The target was ADP-ribosyl-(dinitrogen reductase) hydrolase from Enterobacterales, possibly a single domain of it.

Target sequence: MTIVISKEIEEKLRTKHQVTNKEVYECLANCKGNLLIDNREQHRTNPPTNWIIAETNRRRELKVCFMIIDGDIHIKSAFEPNEKEQKIYAQHGKKTT

Starting antibody Fv, numbered sequentially along each chain: VH: EVKLLESGPGLVQPSQTLSLTCTVSGFSLTSYGVSWVRQPPGKGLEWIAAIWYDGDTYYNSALKSRLSINRDTSKSQVFLKMNSLQTEDTAIYFCTREDLYDTLDYWGPGTMVTVSS VL: DIQMTQSPPSLSASLGDKVTITCQASQDIFAVLAWYQQKPGKAPRQLIRYASSLLLGTPSRFSGSGSGRDFSFSISNVASEDIASYYCLQDWSGYTFGAGTKLEIK

Structure prediction before any mutation:
């Protein structure tokens, strides 16, 4: 499983969200919860867009959005989640023991 | 303009303590980290230590027991101390800026340290 | 600690050749790897970040690829100004340089 961050996405993360590729890798490595799928009709994609909320190694909380294509994780965005997204992930994304 | 400049003693004897200073300009030490990297004559690069923008310190595990890195943000200076010098510590010592996006993006010209009797 | 195994230790190339240098990490470092050029008597200069992203001012004949543990760096159309030593650097966990590759032009 390879994590793919295109040059276009890297630039978007840096300039729009002040997020580094390393922070995205850290979130994916630190993730303890389940993937959630964006099922909203206006934003539905094929393949579906998945997202997580996780912390970087320096405790910055990020929402990471990605697609799984041929077994690889293709990053689409990453940014600090809003309060509603944090609540949704807390309710639906956590793994059961 | 971003600049870094190393200063140190040049020649030191075995068992002594090395003290190096990196003086920076064109950026704040509260916004960027600084690393020290050394290079023995004719050999490759070896990372030694870093102090990050928030003051956290990191050390090469093989050298950690002999190293101390500190800074004075008001003077734009970073200090490296290395105890118990040996002849294999002879090297050019560089300081370099750590940027969140580009690791070790600006480098000083380096200062030669010779450890000899 | 993460070790970086860089190959080869030296290369001899003709002008216009393509050369390739490799680095292998002792563990998964994702793509958190940079490439540096050091010309004789000078401080190193970063060419590539995140395995494949060229820094501003890096000529397009330089390229990098890889993720996980295996990484490549290539110079197409080698020029005389490319005489240098080249190093990979991982900074996923700590900082580890490869041993370096010296490029000579015959």
């Amino acid at each position: 499983m390879t994590i793919v961050i295109s040059k276009e996405i890297e630039e978007k993360l840096r300039t729009k969200h002040q997020v580094t590729n390393k922070e995205v890798y850290e979130c994916l490595a630190n993730c303890k919860g389940n993937l959630l799928i964006d099922n909203r009709e206006q934003h539905r994609t094929n393949p579906p867009t998945n997202w997580i909320i996780a912390e970087t190694n320096r405790r910055r909380e990020l929402k990471v959005c990605f697609m799984i294509i041929d077994g690889d994780i293709h990053i689409k965005s990453a940014f600090e989640p809003n309060e509603k997204e944090q609540k949704i992930y807390a309710q639906h994304g956590k793994k059961t023991t | 303009e971003v600049k870094l400049l190393e200063s140190g003693p040049g020649l030191v004897q075995p068992s002594q303590t090395l003290s190096l200073t990196c003086t920076v300009s064109g950026f704040s030490l509260t916004s960027y980290g600084v690393s020290w990297v050394r290079q023995p004559p004719g050999k490759g690069l070896e990372w030694i230590a870093a102090i990050w923008y928030d003051g956290d310190t990191y050390y090469n595990s093989a050298l950690k027991s002999r190293l101390s890195i500190n800074r004075d943000t008001s003077k734009s200076q970073v200090f490296l101390k290395m105890n118990s010098l040996q002849t294999e510590d002879t090297a050019i010592y560089f300081c370099t800026r750590e940027d969140l996006y580009d690791t070790l993006d600006y480098w000083g010209p380096g200062t030669m340290v010779t450890v000899s009797s | 600690d993460i070790q970086m195994t860089q190959s080869p230790p030296s290369l001899s190339a003709s002008l216009g050749d393509k050369v390739t240098i490799t680095c292998q990490a002792s563990q998964d470092i994702f793509a958190v790897l940079a490439w540096y050029q050091q010309k004789p008597g000078k401080a190193p200069r970063q060419l590539i970040r995140y395995a494949s992203s060229l820094l501003l001012g890096t000529p397009s004949r330089f390229s990098g690829s890889g993720s996980g543990r295996d990484f490549s760096f290539s110079i197409s159309n080698v020029a005389s100004e490319d005489i240098a030593s080249y190093y990979c650097l991982q900074d996923w966990s700590g900082y580890t340089f490869g041993a370096g590759t010296k490029l000579e032009i015959k």

All structures and binding effects described here were computed, not measured.

## Candidate 1

Light-chain R49T was predicted to weaken binding sharply. This framework arginine had formed a salt bridge with E10 on a target helix, despite lying near the target's positive R14. The variant could not be placed reliably on the target. Threonine is short and neutral, so losing the bridge probably outweighed any relief from repulsion.

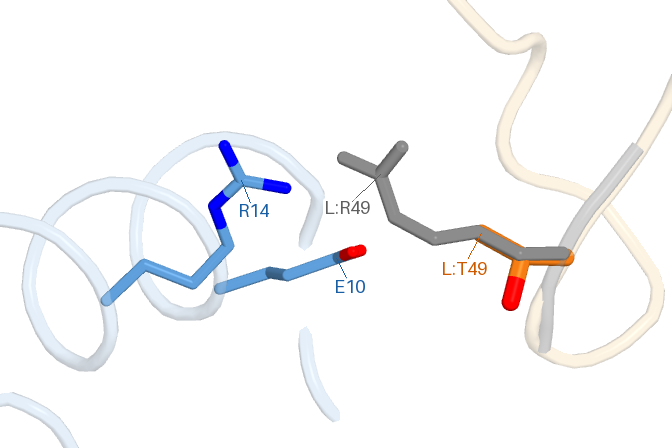
Light-chain R49T overlaid on the earlier pose, with the old side chain gray, the new one orange and target E10 and R14 blue. These views use one predicted model apiece and draw its polar contacts as dashes; the text goes by what most predictions agree on, which may be fewer bonds.

## Candidate 2

The calculation strongly disfavored light-chain D91E, in CDR-L3. The aspartate had hydrogen-bonded to target K22 through its backbone, and no dependable pose emerged with glutamate. Since the charge was unchanged, the extra length may have been hard to accommodate, although the contacts did not establish this.

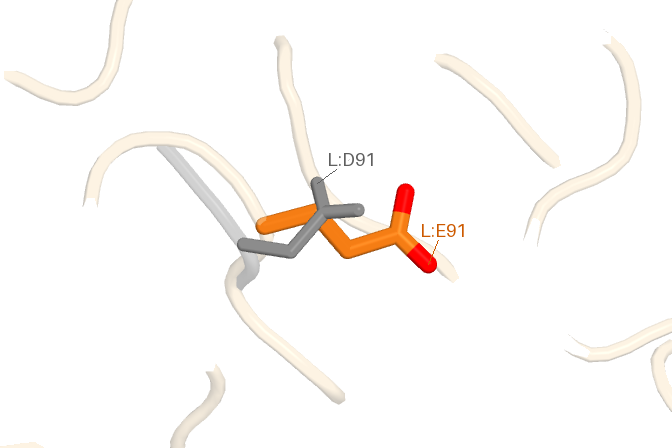
Light-chain D91E, with no target residue near enough to be drawn.

## Candidate 3

Light-chain F30E was computed to be unfavorable. In CDR-L1, the phenylalanine had rested against target I3, on a strand, and Y25 and A29, on a helix. The new binding geometry was uncertain, but a carboxylate would be expected to suit this largely nonpolar patch poorly.

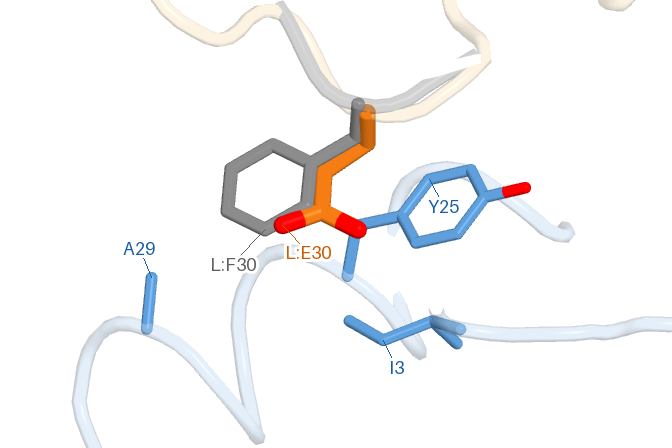
Light-chain F30E overlaid on the earlier pose, beside target I3, Y25 and A29.

## Candidate 4

Light-chain R49H was predicted to diminish binding greatly and left the pose unresolved. Histidine is shorter than arginine and mostly uncharged at neutral pH. Taken with the threonine result, this suggested that pairing with target E10 required both reach and positive charge.

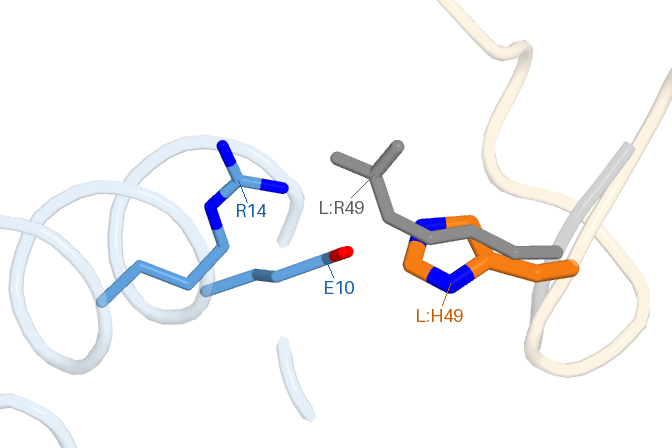
Light-chain R49H overlaid on the earlier pose, near target E10 and R14.

## Candidate 5

Together, light-chain A31W, Y50T and W92Y were strongly disfavored by the calculation. A31 had touched target Y25, while W92 had lain against Y25, E26 and A29. Y50, in CDR-L2, had contacted target N21 and K22 and hydrogen-bonded to the K22 backbone. No reliable complex was obtained. Crowding at position 31 or smaller side chains at 50 and 92 could each have spoiled the fit along this helix.

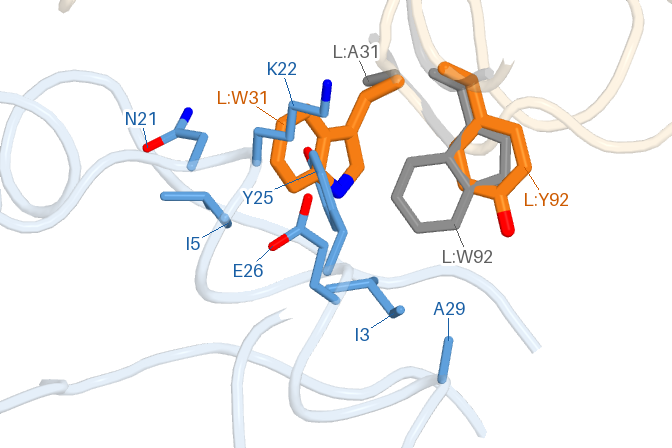
Light-chain W92Y and A31W overlaid on the earlier pose, with target residues including K22, Y25, E26 and A29.

## Candidate 6

Heavy-chain Y101N with light-chain Y50Q and S53I was computed to be highly unfavorable. Y101, in CDR-H3, had packed against target R14 and T20, and S53 had hydrogen-bonded to target E10. The replacements removed the rings at 101 and 50 and the hydroxyl at 53. With the resulting pose in doubt, their separate effects could not be judged.

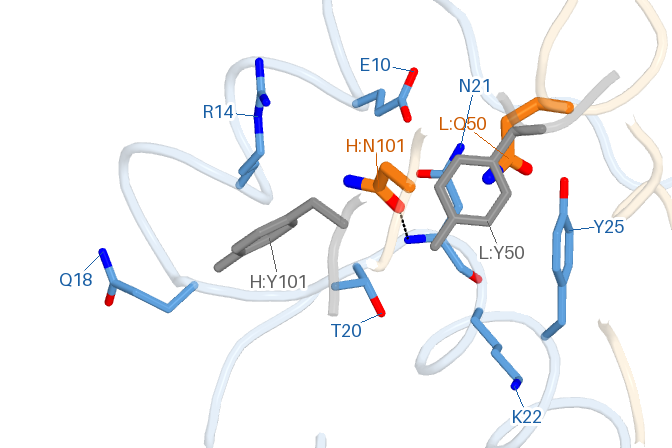
Light-chain Y50Q and heavy-chain Y101N, with target residues including R14, T20, N21 and K22.

## Candidate 7

Light-chain S53T, in CDR-L2, was predicted to boost binding. Serine's hydrogen bond to target E10 gave way to packing against target K7, and light-chain W92 gained contact with target K22. Threonine keeps a hydroxyl while adding a methyl group, which may have provided a snugger fit. This became the best design so far.

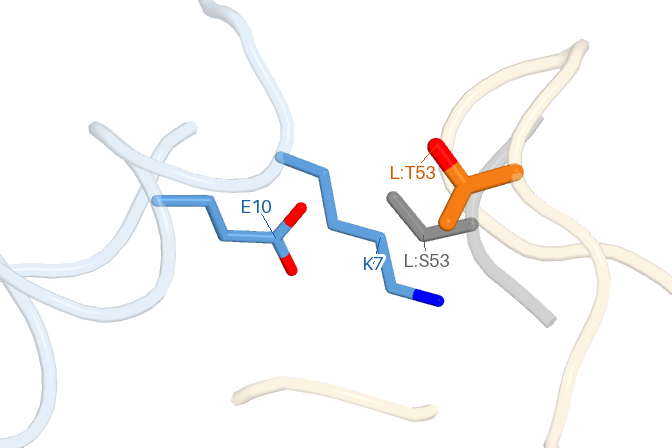
Light-chain S53T beside target K7 and E10.

## Candidate 8

Combining light-chain Y50Q and L54Y was predicted to weaken binding severely. In the best design so far, Y50 had packed against target E10 and N21, whereas L54 had only grazed K7. The variant had no trustworthy placement. Loss of the more engaged Y50 ring was a plausible cause, though added bulk at 54 could also have contributed.

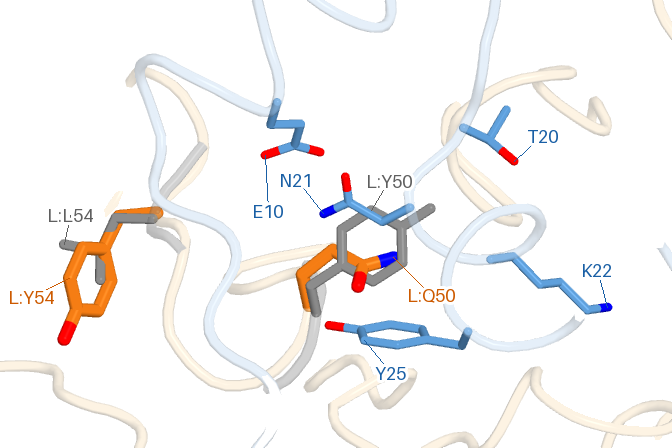
Light-chain Y50Q and L54Y, with target residues including E10, N21 and K22.

## Candidate 9

Light-chain D91S left predicted binding essentially unchanged and was not carried forward. Serine preserved the backbone hydrogen bond to target K22, which needs no particular side chain. Alongside D91E, this suggested that compactness mattered more here than negative charge.

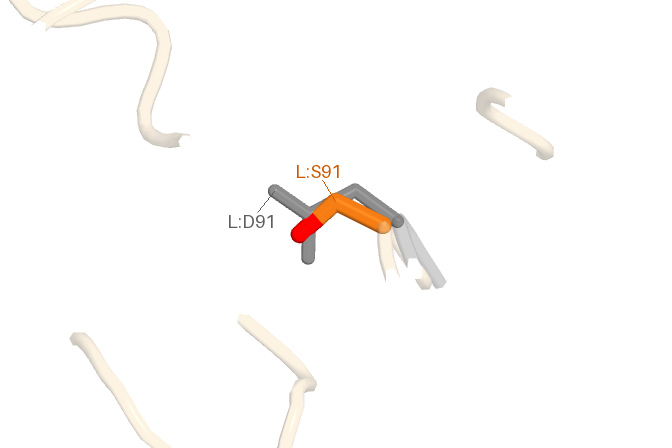
Light-chain D91S, with no target residue within drawing distance.

## Candidate 10

The calculation heavily disfavored heavy-chain D56V and Y101F combined with light-chain F30P. D56, in CDR-H2, had formed a salt bridge with R58 in a target loop. Y101 had contacted target R14 and T20 and hydrogen-bonded to the R14 backbone, a bond that phenylalanine's side chain cannot make. Proline removed the F30 ring from target I3, Y25 and A29 and may have distorted CDR-L1. No clear pose emerged to distinguish these possibilities.

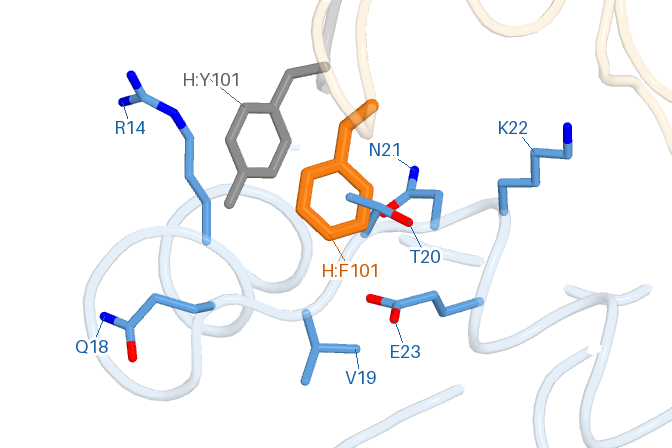
Heavy-chain Y101F overlaid on the earlier pose, with target residues including R14, Q18 and T20.

## Candidate 11

On its own, light-chain Y50I was computed to be very unfavorable. The tyrosine had lain against target E10 and N21, and its replacement left the docking uncertain. Hydrophobicity alone was evidently insufficient. The flat ring, its hydroxyl or both probably mattered, consistent with the earlier combinations containing threonine or glutamine here.

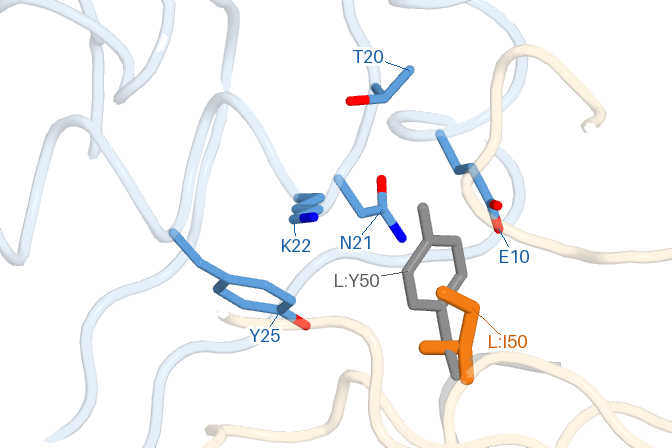
Light-chain Y50I, with target residues including E10, N21 and K22.

## Candidate 12

Heavy-chain W52F and L100K with light-chain S93K were predicted to strengthen binding greatly. In CDR-H3, L100 had only brushed target T20. Lysine packed against T20, hydrogen-bonded to the Q18 backbone and formed a salt bridge with E23, although it also approached the target's positive R60.

F52 maintained the tryptophan's packing against target R58, and position 93 made no lasting target contact before or after. Elsewhere, light-chain T53 gained packing against target E10, and light-chain D91 formed a salt bridge with target K22. The long, charged K100 offered the likeliest explanation, but it was not tested alone. All three replacements entered the best design so far.

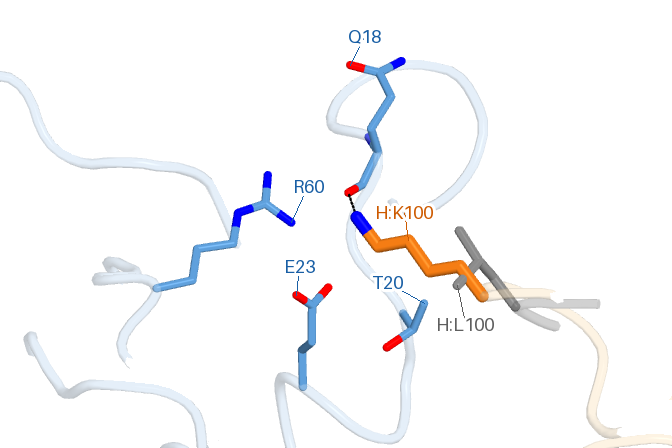
Heavy-chain L100K among target Q18, T20, E23 and R60.

## Candidate 13

The CDR-H2 pair of heavy-chain D56V and Y58E was favored by the calculation. D56 had formed a salt bridge with target R58, and Y58 had hydrogen-bonded to it. Valine made only glancing contact with that arginine, and glutamate had no persistent target partner, so the contacts did not explain the gain. Both replacements were carried forward. The result also made D56V a less likely cause of the loss in candidate 10.

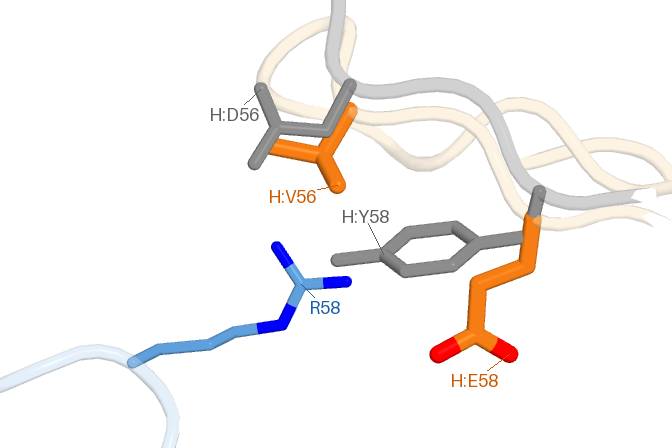
Heavy-chain D56V and Y58E near target R58.

## Candidate 14

Heavy-chain Y101G with light-chain A31W was predicted to diminish binding substantially. The pose shifted, and Y101's packing against target R14, Q18 and T20 gave way to a hydrogen bond from the glycine backbone to target K22. W31 still touched target Y25, as alanine had, but light-chain F30 lost I3 and Y25, and light-chain V32 lost Y25.

New contacts from heavy-chain K100 to target E23, and from heavy-chain D102 and light-chain W92 to target K22, apparently did not compensate. Either removing the tyrosine or crowding CDR-L1 could have driven the shift.

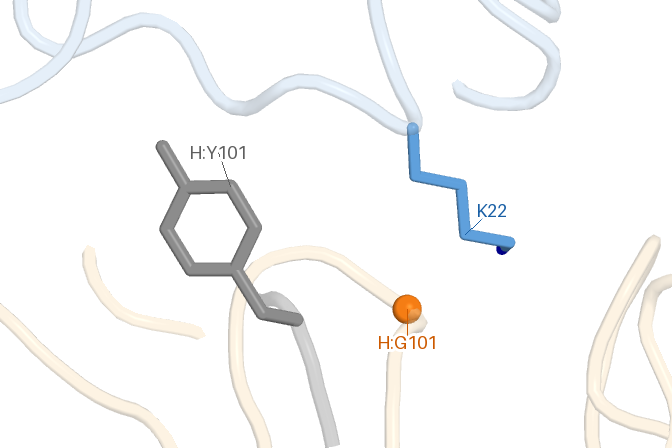
Heavy-chain Y101G near target K22, with the old binder overlaid on the new pose.

## Candidate 15

Heavy-chain D54N and Y101D with light-chain Y50I were computed to be strongly unfavorable, with no credible pose. Asparagine removed the charge behind D54's salt bridge to target R58. Aspartate replaced the ring that had contacted target R14, Q18 and T20, and isoleucine replaced the one against N21 and K22. Because Y50I alone had already caused a large predicted loss, little could be concluded about the heavy-chain replacements.

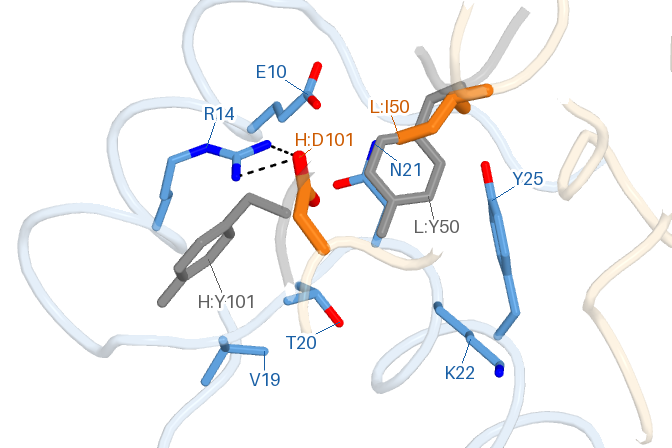
Heavy-chain Y101D and light-chain Y50I, with target residues including R14, T20, N21 and K22.

## The resulting design

Candidate 13 was the best overall, with predicted binding far stronger than at the start and a moderately confident interface. It carried heavy-chain W52F, D56V, Y58E and L100K, and light-chain S53T and S93K.

Its sequence was: VH: EVKLLESGPGLVQPSQTLSLTCTVSGFSLTSYGVSWVRQPPGKGLEWIAAIFYDGVTEYNSALKSRLSINRDTSKSQVFLKMNSLQTEDTAIYFCTREDKYDTLDYWGPGTMVTVSS VL: DIQMTQSPPSLSASLGDKVTITCQASQDIFAVLAWYQQKPGKAPRQLIRYASTLLLGTPSRFSGSGSGRDFSFSISNVASEDIASYYCLQDWKGYTFGAGTKLEIK

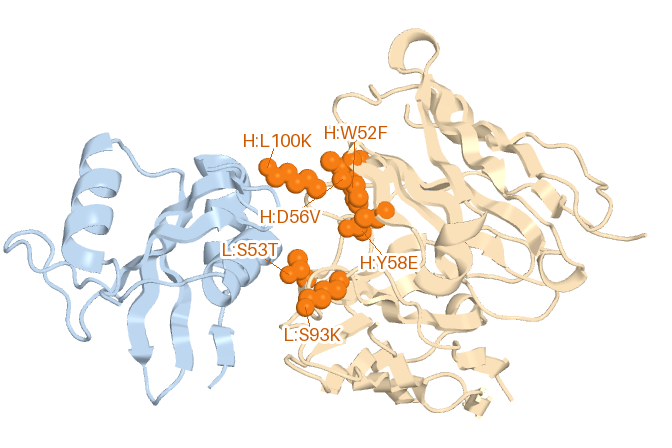
The final complex, with the target pale blue, the binder pale orange and side chains differing from the start shown as orange spheres.

## What the predictions favored

On the light chain, the predictions favored a long, positive R49 opposite target E10 and a tyrosine at 50 against N21 and K22. Threonine was preferred to serine at 53, and it hydrogen-bonded to E10 in the final model. Light-chain F30, A31, V32 and W92 covered the surface around target Y25, which appeared to suit aromatic rings with small nonpolar neighbors. Position 91 accepted a compact aspartate or serine, binding target K22 through its backbone.

On the heavy chain, the favored design placed K100 and Y101 against the target loop at Q18 and T20, and paired acidic D54 with target R58. None of these was tested alone, and the K100 salt bridge to E23 was absent from the final model. The contacts from heavy-chain 56 and 58 to target R58 appeared dispensable.

The clearest replacements to avoid were on the light chain: a shorter, neutral residue at 49, isoleucine at 50, and glutamate at 30 or 91. Tryptophan at light-chain 31 and replacements of heavy-chain Y101 also warranted caution, although they were disfavored only in combinations.